# Designing a minibinder for an IraD/Gp25-like protein

The target is an IraD/Gp25-like domain-containing protein from Oscillospiraceae.

Target sequence: MELKLRSGDYVPDGVGGLLRVEGREALLQRALFRLTARRGVFPFLPELGSRLWQLGKVPPAQRQAAAAQYAAEALEGEALAVESAELGPGAEGAMALTVNCVWQGEPLPVTVEIV

Starting binder sequence: GKSLGERLLEKAEKSDDFIDKLLYAMYILAQKGELDEEHLEKARNFAISYLRDKYPDEKEAKRQVKEFEDLLEEIMRTVAEEQQ

In silico complex, binder last:
């Protein structure tokens, strides 16, 4: 599975202070892992990861809602709020999901590719 | 003595620490050939991020990250030897 990051995922977008930048980057790394790891395959950690890998089994008309649900589920353990998720085309026939999160009142968009 | 896998399992079963459980999970996935280099790097970055967030004192966070990285290296070495 290939993880493709949008420009804002690893680059701070104007927030102040070094500690807030380090906290944002750490949260991005955790969010990316939680969104891309397959939920249910980790011994003793049944809630780690996402169901996004199952999105192809969801009927097309329901995929946007399912993607938002699976993203929110995957990120439930993090101190962020998921405001929305948009599913669109990705590279080479894949799908791309942009999860629009908020962390400490600041936007945190995370983009992952779903293969 | 106990094998690495036995030590990891015992720690994962007895501990409430997420990192102990993750290390065992990584060992199992590596044994199954289900942990390629890309997934390993993502899991490694996740764990480092988690530890730095869990331990606000920079010196303690560095120690915890070092311990995690040393054990992860032992895991990968052991799995490679088991599959030769």
């Amino acid at each position: 599975m290939e993880l493709k990051l949008r420009s804002g995922d690893y680059v701070p977008d104007g927030v102040g202070g070094l500690l807030r930048v380090e906290g944002r980057e750490a949260l991005l790394q955790r969010a990316l892992f939680r969104l891309t790891a397959r939920r249910g395959v980790f011994p003793f950690l049944p809630e780690l990861g996402s169901r996004l890998w199952q999105l192809g089994k969801v009927p097309p008309a329901q995929r946007q809602a399912a993607a938002a649900q699976y993203a929110a589920e995957a990120l439930e353990g993090e101190a962020l709020a998921v405001e929305s998720a948009e599913l669109g085309p990705g590279a080479e026939g894949a799908m791309a999901l942009t999860v629009n999160c908020v962390w400490q009142g600041e936007p945190l968009p995370v983009t992952v590719e779903i293969v | 003595g106990k094998s690495l896998g036995e030590r990891l399992l015992e720690k994962a079963e007895k501990s409430d620490d997420f990192i102990d459980k993750l290390l065992y999970a990584m060992y199992i996935l590596a044994q199954k050939g289900e942990l390629d280099e890309e997934h390993l790097e993502k899991a490694r970055n996740f764990a480092i991020s988690y530890l730095r967030d869990k331990y606000p004192d920079e010196k303690e966070a560095k120690r915890q990250v070092k311990e995690f990285e040393d054990l992860l290296e032992e895991i990968m070495r052991t799995v490679a030897e088991e599959q030769q």

All structures and binding outcomes described here are computed predictions, not laboratory measurements.

## 1. A25L

Problem: What happens when A25, in the binder's second helix, becomes leucine?

Solution: A25L is predicted to be damaging, so the starting design remains the parent, the design on which the next candidate is built. Alanine rests its methyl group against the target's F42, whereas the leucine version cannot be placed reliably on the target. The larger side chain may not fit beside that aromatic ring.

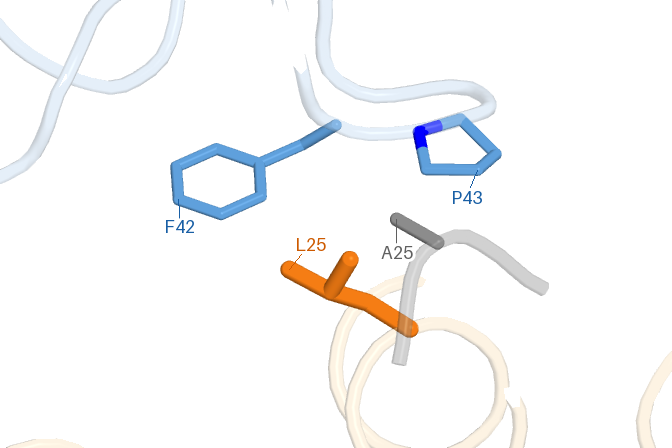
A25L beside target F42 and P43, with the old side chain in gray, the new one in orange and target residues in blue. The close-ups each come from a single predicted structure, whose polar contacts are dashed; the discussion ignores those that don't recur across predictions.

## 2. Q64R

Problem: How does the binder respond to a positive charge in helix 4, through Q64R?

Solution: The calculation disfavors it, and the parent stays. Q64 has no consistent contact with the target, yet arginine leaves the binding arrangement uncertain. The contacts do not explain why.

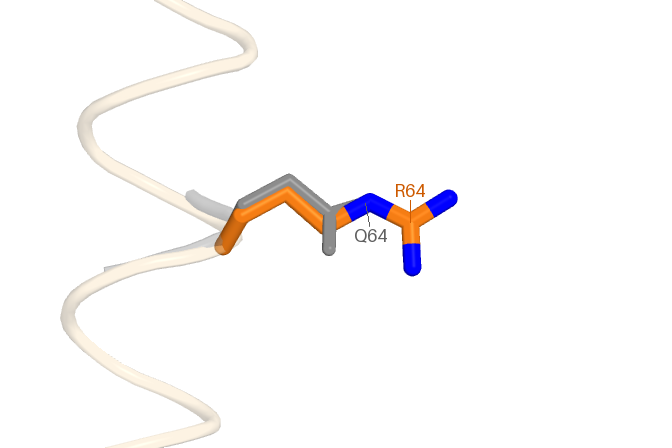
Q64R laid onto the parent's pose, with no target residue close enough to draw.

## 3. A25I

Problem: Does isoleucine suit binder position 25?

Solution: A25I scores below the parent and is dropped. Where alanine sits against target F42, isoleucine yields no dependable complex. Its side chain branches next to the backbone, which could crowd a closely fitting spot.

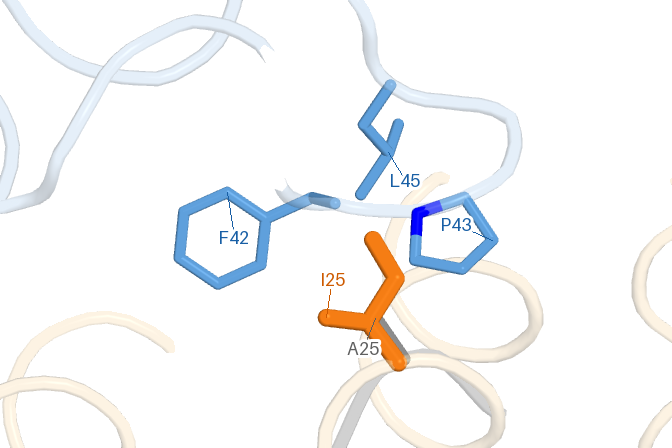
A25I laid onto the parent's pose, near target F42, P43 and L45.

## 4. A25K

Problem: What about a flexible, charged side chain at the same position, A25K?

Solution: Predicted affinity falls, and alanine stays. The model no longer settles on a bound arrangement. Lysine is long and its charge is costly to bury, and either feature may be unwelcome against target F42.

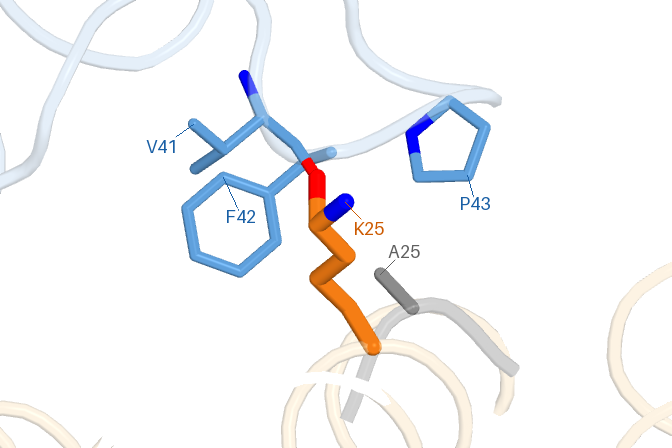
A25K with target V41, F42 and P43.

## 5. L51I

Problem: Does swapping leucine for its isomer in binder helix 3, L51I, make a difference?

Solution: The modelled interaction gets much stronger, and this candidate becomes the parent. Neither side chain keeps a contact with the target, so direct packing cannot account for the gain. Moving the branch point might adjust how the binder's own helices fit together.

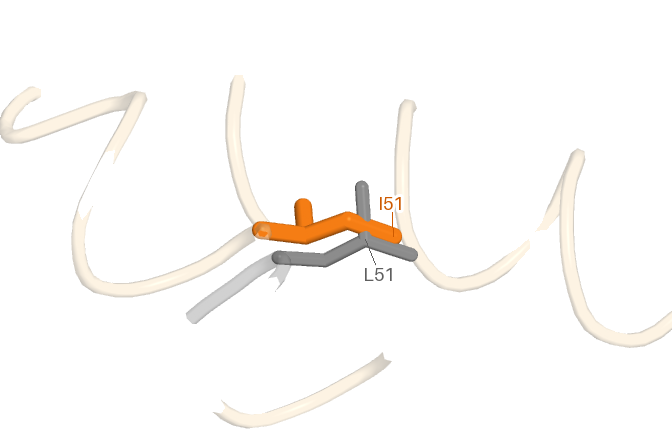
L51I, with no target residue near enough to show.

## 6. A25D

Problem: With I51 in place, how does the acidic substitution A25D fare?

Solution: It is predicted to be tolerated, scoring about level with the parent, and is not carried forward. Aspartate keeps the contact with target F42, reaches P43 and F44, and hydrogen bonds to the backbone of F44 and L45. Elsewhere, binder L22 gains a contact with F42, while binder Y24 loses its contact with P43. The hydrogen bonds plausibly offset the cost of fitting a larger, charged group against this loop.

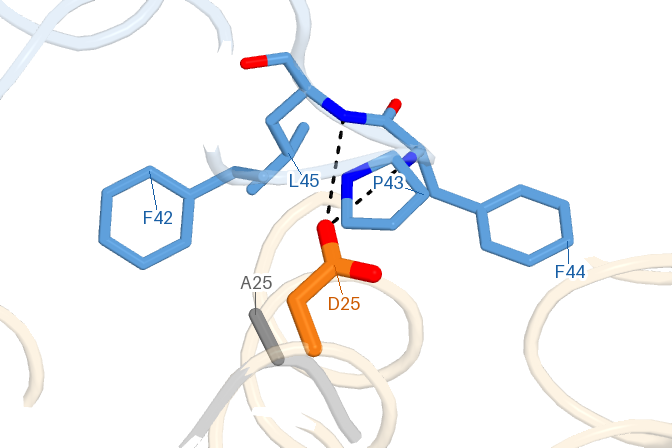
A25D among target F42, P43, F44 and L45.

## 7. A25L with I51

Problem: What does A25L do now that the parent carries I51?

Solution: It scores far below the parent and is discarded. Replacing the alanine that meets target F42 again leaves no trustworthy complex. Leucine resembles aspartate in shape, but its side chain cannot hydrogen bond, so it may bring bulk without compensation.

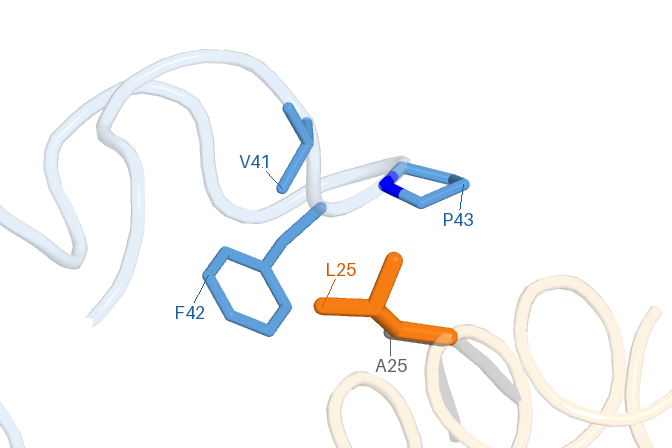
A25L laid onto the parent's pose, beside target V41, F42 and P43.

## 8. A25V

Problem: How does a smaller hydrophobic step, A25V, compare with the parent?

Solution: Predicted affinity falls sharply, so A25 is retained. With valine in place of the methyl group facing target F42, the binder has no reliable placement. Even modest nonpolar bulk seems excessive here, and valine's weaker preference for helices may add to the cost.

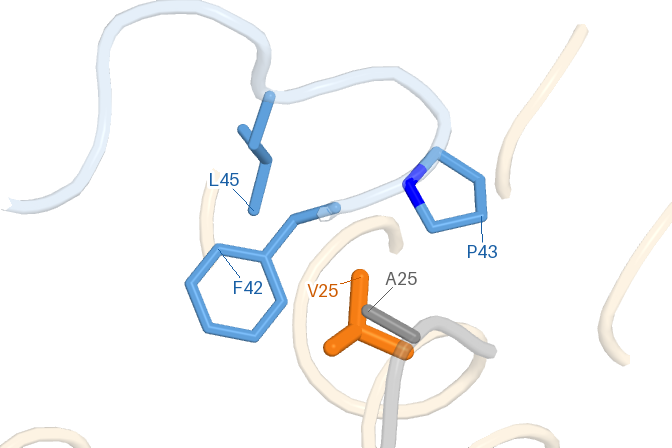
A25V with target F42, P43 and L45.

## 9. A47G

Problem: What follows from removing a methyl group in binder helix 3 with A47G?

Solution: The substitution is strongly disfavored by the calculation and is left behind. A47 makes no lasting target contact, but with glycine the whole complex becomes uncertain. Glycine's flexibility may destabilize the helix that presents binder F46 and S49 to the target.

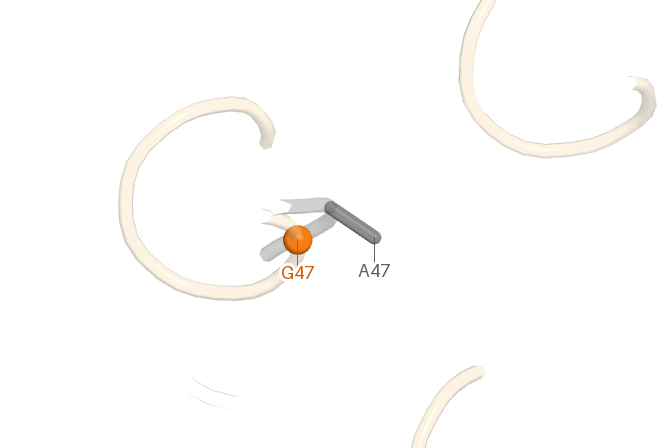
A47G, with no target residue within drawing distance.

## 10. K21L

Problem: Can leucine stand in for lysine in binder helix 2, as K21L?

Solution: K21L is predicted to be highly damaging, and the parent is unchanged. K21 lies against target F44 and L45, while the leucine variant finds no convincing bound position. Lysine's long hydrocarbon stem can cover nonpolar residues while its charged tip stays in water, a reach that shorter, branched leucine probably lacks.

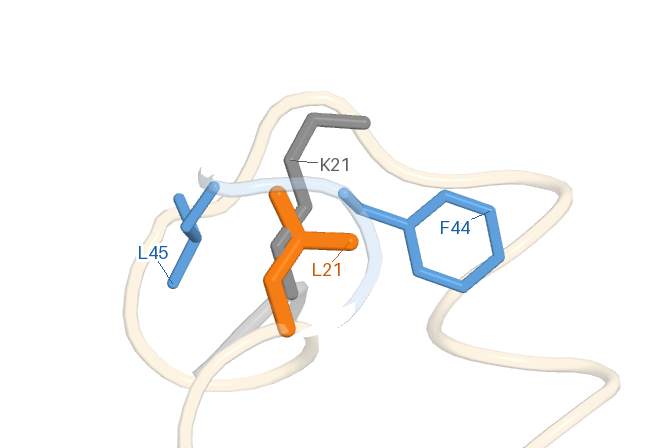
K21L next to target F44 and L45.

## 11. D53Y

Problem: What is the effect of trading an acid for an aromatic ring in binder helix 3, D53Y?

Solution: The modelled interaction gets weaker, so aspartate stays. D53 only grazes target R30 in this parent, although they form a salt bridge in the starting design. Tyrosine holds no consistent target contact. Losing the negative charge near that arginine is a likely cause.

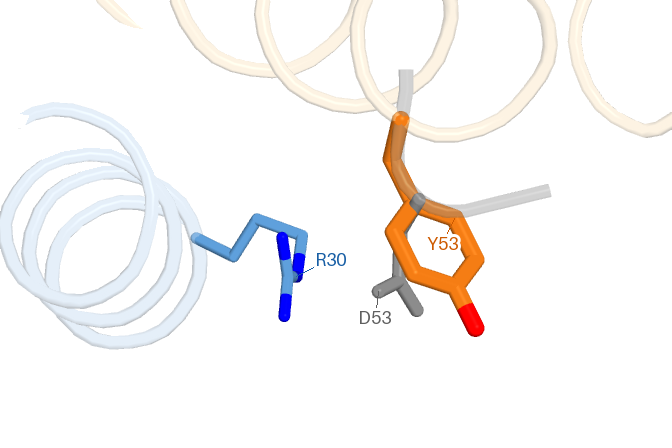
D53Y and target R30.

## 12. L35M

Problem: Does L35M, in the loop between binder helices 2 and 3, change the prediction?

Solution: Predicted affinity rises, and M35 joins I51 in the new parent. Neither leucine nor methionine maintains contact with the target, but the binder shifts its position. The more flexible methionine might let the helices settle differently, though the contacts give no direct explanation.

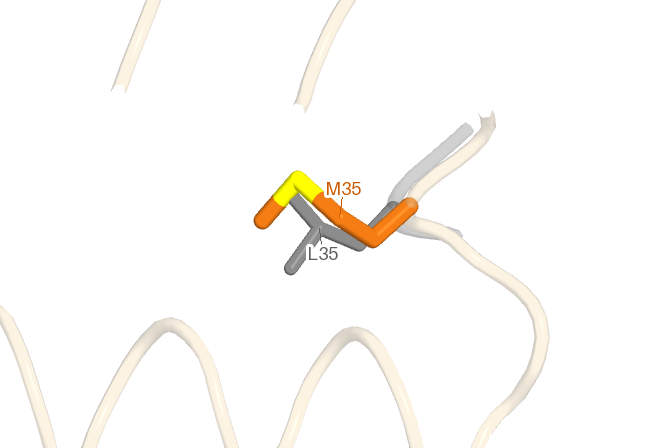
L35M, with no target residue close enough to appear.

## 13. K42L

Problem: How does a hydrophobic residue do in binder helix 3, through K42L?

Solution: The candidate scores about the same as the parent and is not adopted. Lysine only brushes target F33, whereas leucine nestles against Q29, L32 and F33. The binder also moves, and its S49 loses both its packing against target A26 and its hydrogen bond to that residue's backbone. The gains and losses appear to cancel.

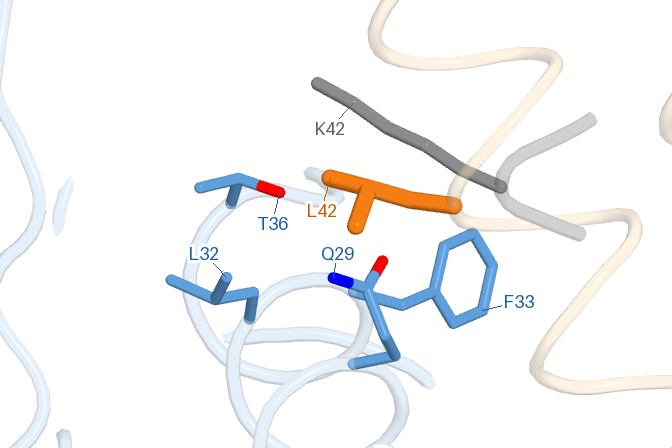
K42L with target Q29, L32, F33 and T36.

## 14. L9R

Problem: What happens when L9R puts a charge into binder helix 1?

Solution: The calculation disfavors the substitution, and leucine is kept. L9 presses against target F44, which arginine hardly reaches. A compact hydrophobic side chain seems the better cover for this part of the ring.

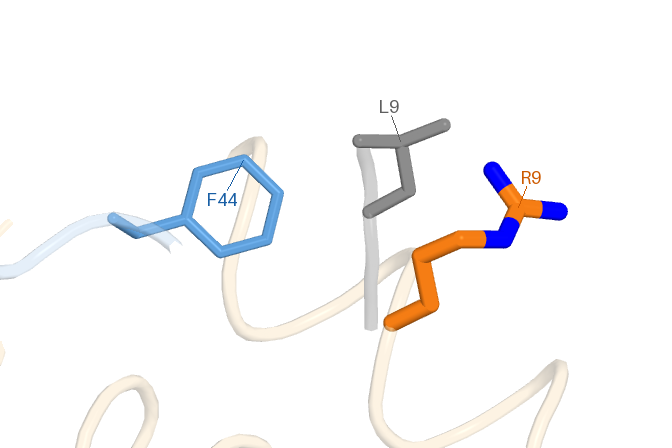
L9R beside target F44.

## 15. R52K

Problem: Does exchanging one positive residue for another in binder helix 3, R52K, matter?

Solution: Predicted affinity is essentially unchanged, and the parent keeps R52. The binder repositions, but neither side chain engages the target consistently. That fits a position where either basic residue will serve.

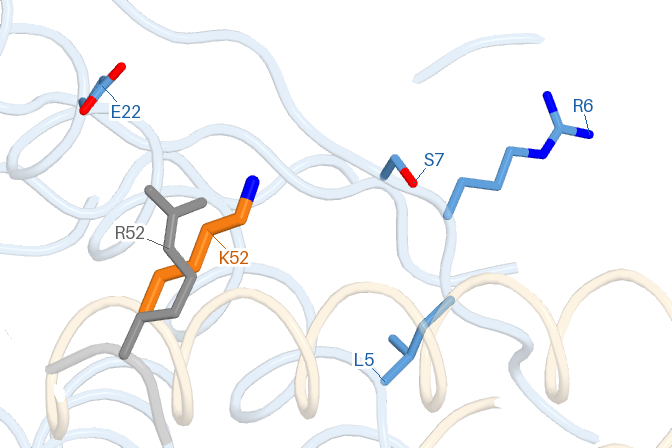
R52K with target L5, R6, S7 and E22.

## 16. K42Y

Problem: How does an aromatic side chain fare at binder position 42?

Solution: K42Y scores below the parent and is set aside. Tyrosine turns lysine's glancing contact with target F33 into packing against L32 and F33. However, the binder shifts, and its S49 no longer packs against target R30. Accommodating the ring may cost more along the helix than it gains locally.

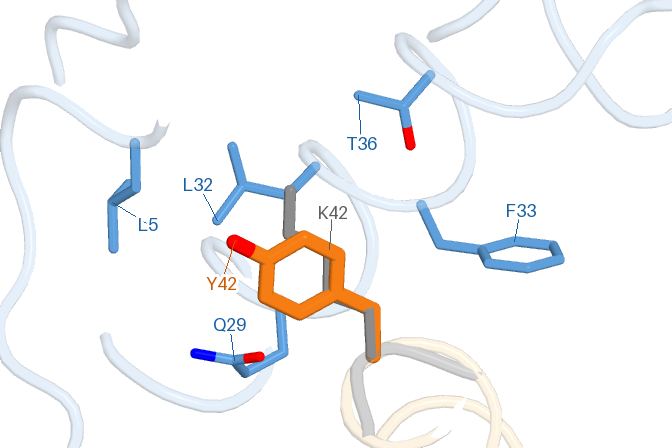
K42Y with the parent laid onto the new pose, near target L5, Q29, L32, F33 and T36.

## 17. H39E

Problem: What does a negative charge early in binder helix 3, H39E, do?

Solution: H39E is predicted to be advantageous, and this candidate becomes the parent. Neither histidine nor glutamate has a stable target contact, but binder F46 now also reaches target L48. Glutamate near a helix's amino end often stabilizes it, which could help position F46.

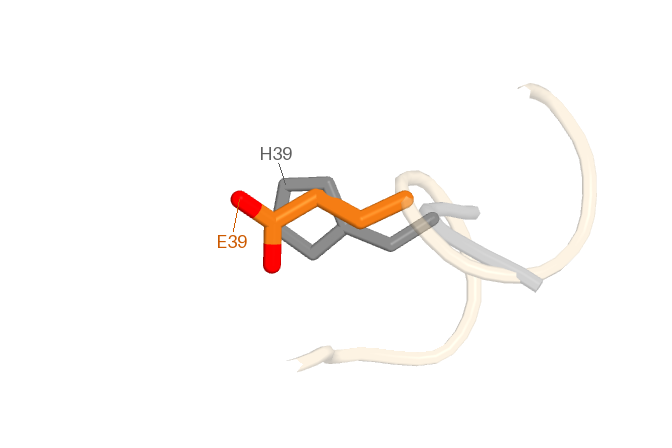
H39E, with no target residue near enough to draw.

## 18. K42L with E39

Problem: How does K42L behave in a parent that carries E39?

Solution: The modelled interaction is about as strong as before, so lysine stays. Leucine exchanges a faint contact with target F33 for packing against L32. Meanwhile, binder F46 loses target L48, binder S49 loses its hydrogen bond to the backbone of target A26, and binder D53 stops packing against target R30. Again, a local gain seems to be paid for elsewhere.

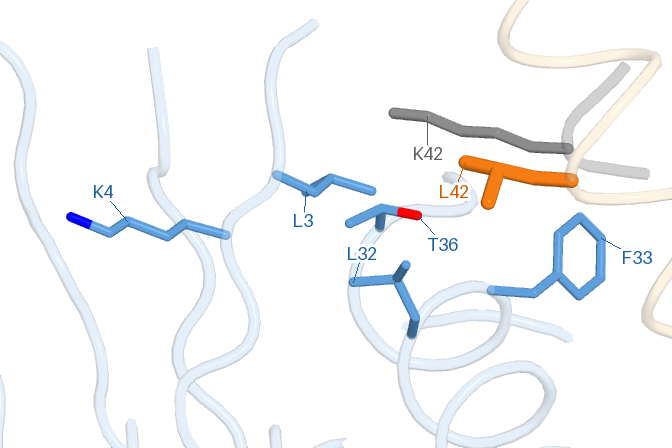
K42L with target L3, K4, L32, F33 and T36.

## The final design

The best design carries L51I, L35M and H39E. It scores far above the starting binder, and its interface is predicted with confidence.

Final binder sequence: GKSLGERLLEKAEKSDDFIDKLLYAMYILAQKGEMDEEELEKARNFAISYIRDKYPDEKEAKRQVKEFEDLLEEIMRTVAEEQQ

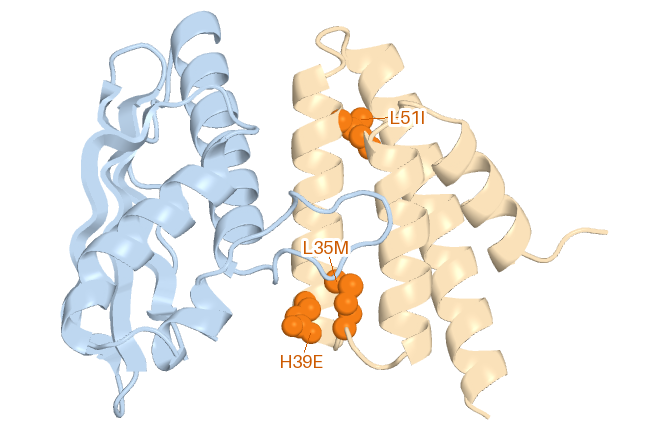
The final complex, with the target in pale blue, the binder in pale orange and the side chains changed by L35M, H39E and L51I as orange spheres.

## What this target wants from a binder

The predictions favor close nonpolar packing around the target's loop residues F42, P43, F44, L45 and L48. Binder L9, A12 and E13 meet F44 from helix 1. From helix 2, K21 covers F44 and L45, Y24 covers P43 and F44, F18 covers L45 and L48, L22 meets L45, and A25 and L29 rest on F42. The calculation prefers leucine to arginine at position 9, but lysine to leucine at 21. Position 25 is best kept as alanine: leucine, isoleucine, valine and lysine are disfavored, and the only tolerated replacement tried is aspartate, which hydrogen bonds to the target's backbone.

Against the target's helix, the favored design mixes packing with polar contacts. Binder A43 meets F33, and the aromatic F46 lies against R30, F33 and R34 while reaching L48. The binder's small, polar S49 hydrogen bonds to R30 and the A26 backbone, and its acidic D53 forms a salt bridge with R30. Tyrosine at 53 is disfavored, and extra packing from binder position 42 brings no predicted gain, coinciding each time with contacts lost elsewhere.

Finally, the predictions favor I51, M35 and E39 and disfavor G47 and R64, all at binder positions without consistent target contact. The residues that support the binding helices deserve as much attention as those that touch the target.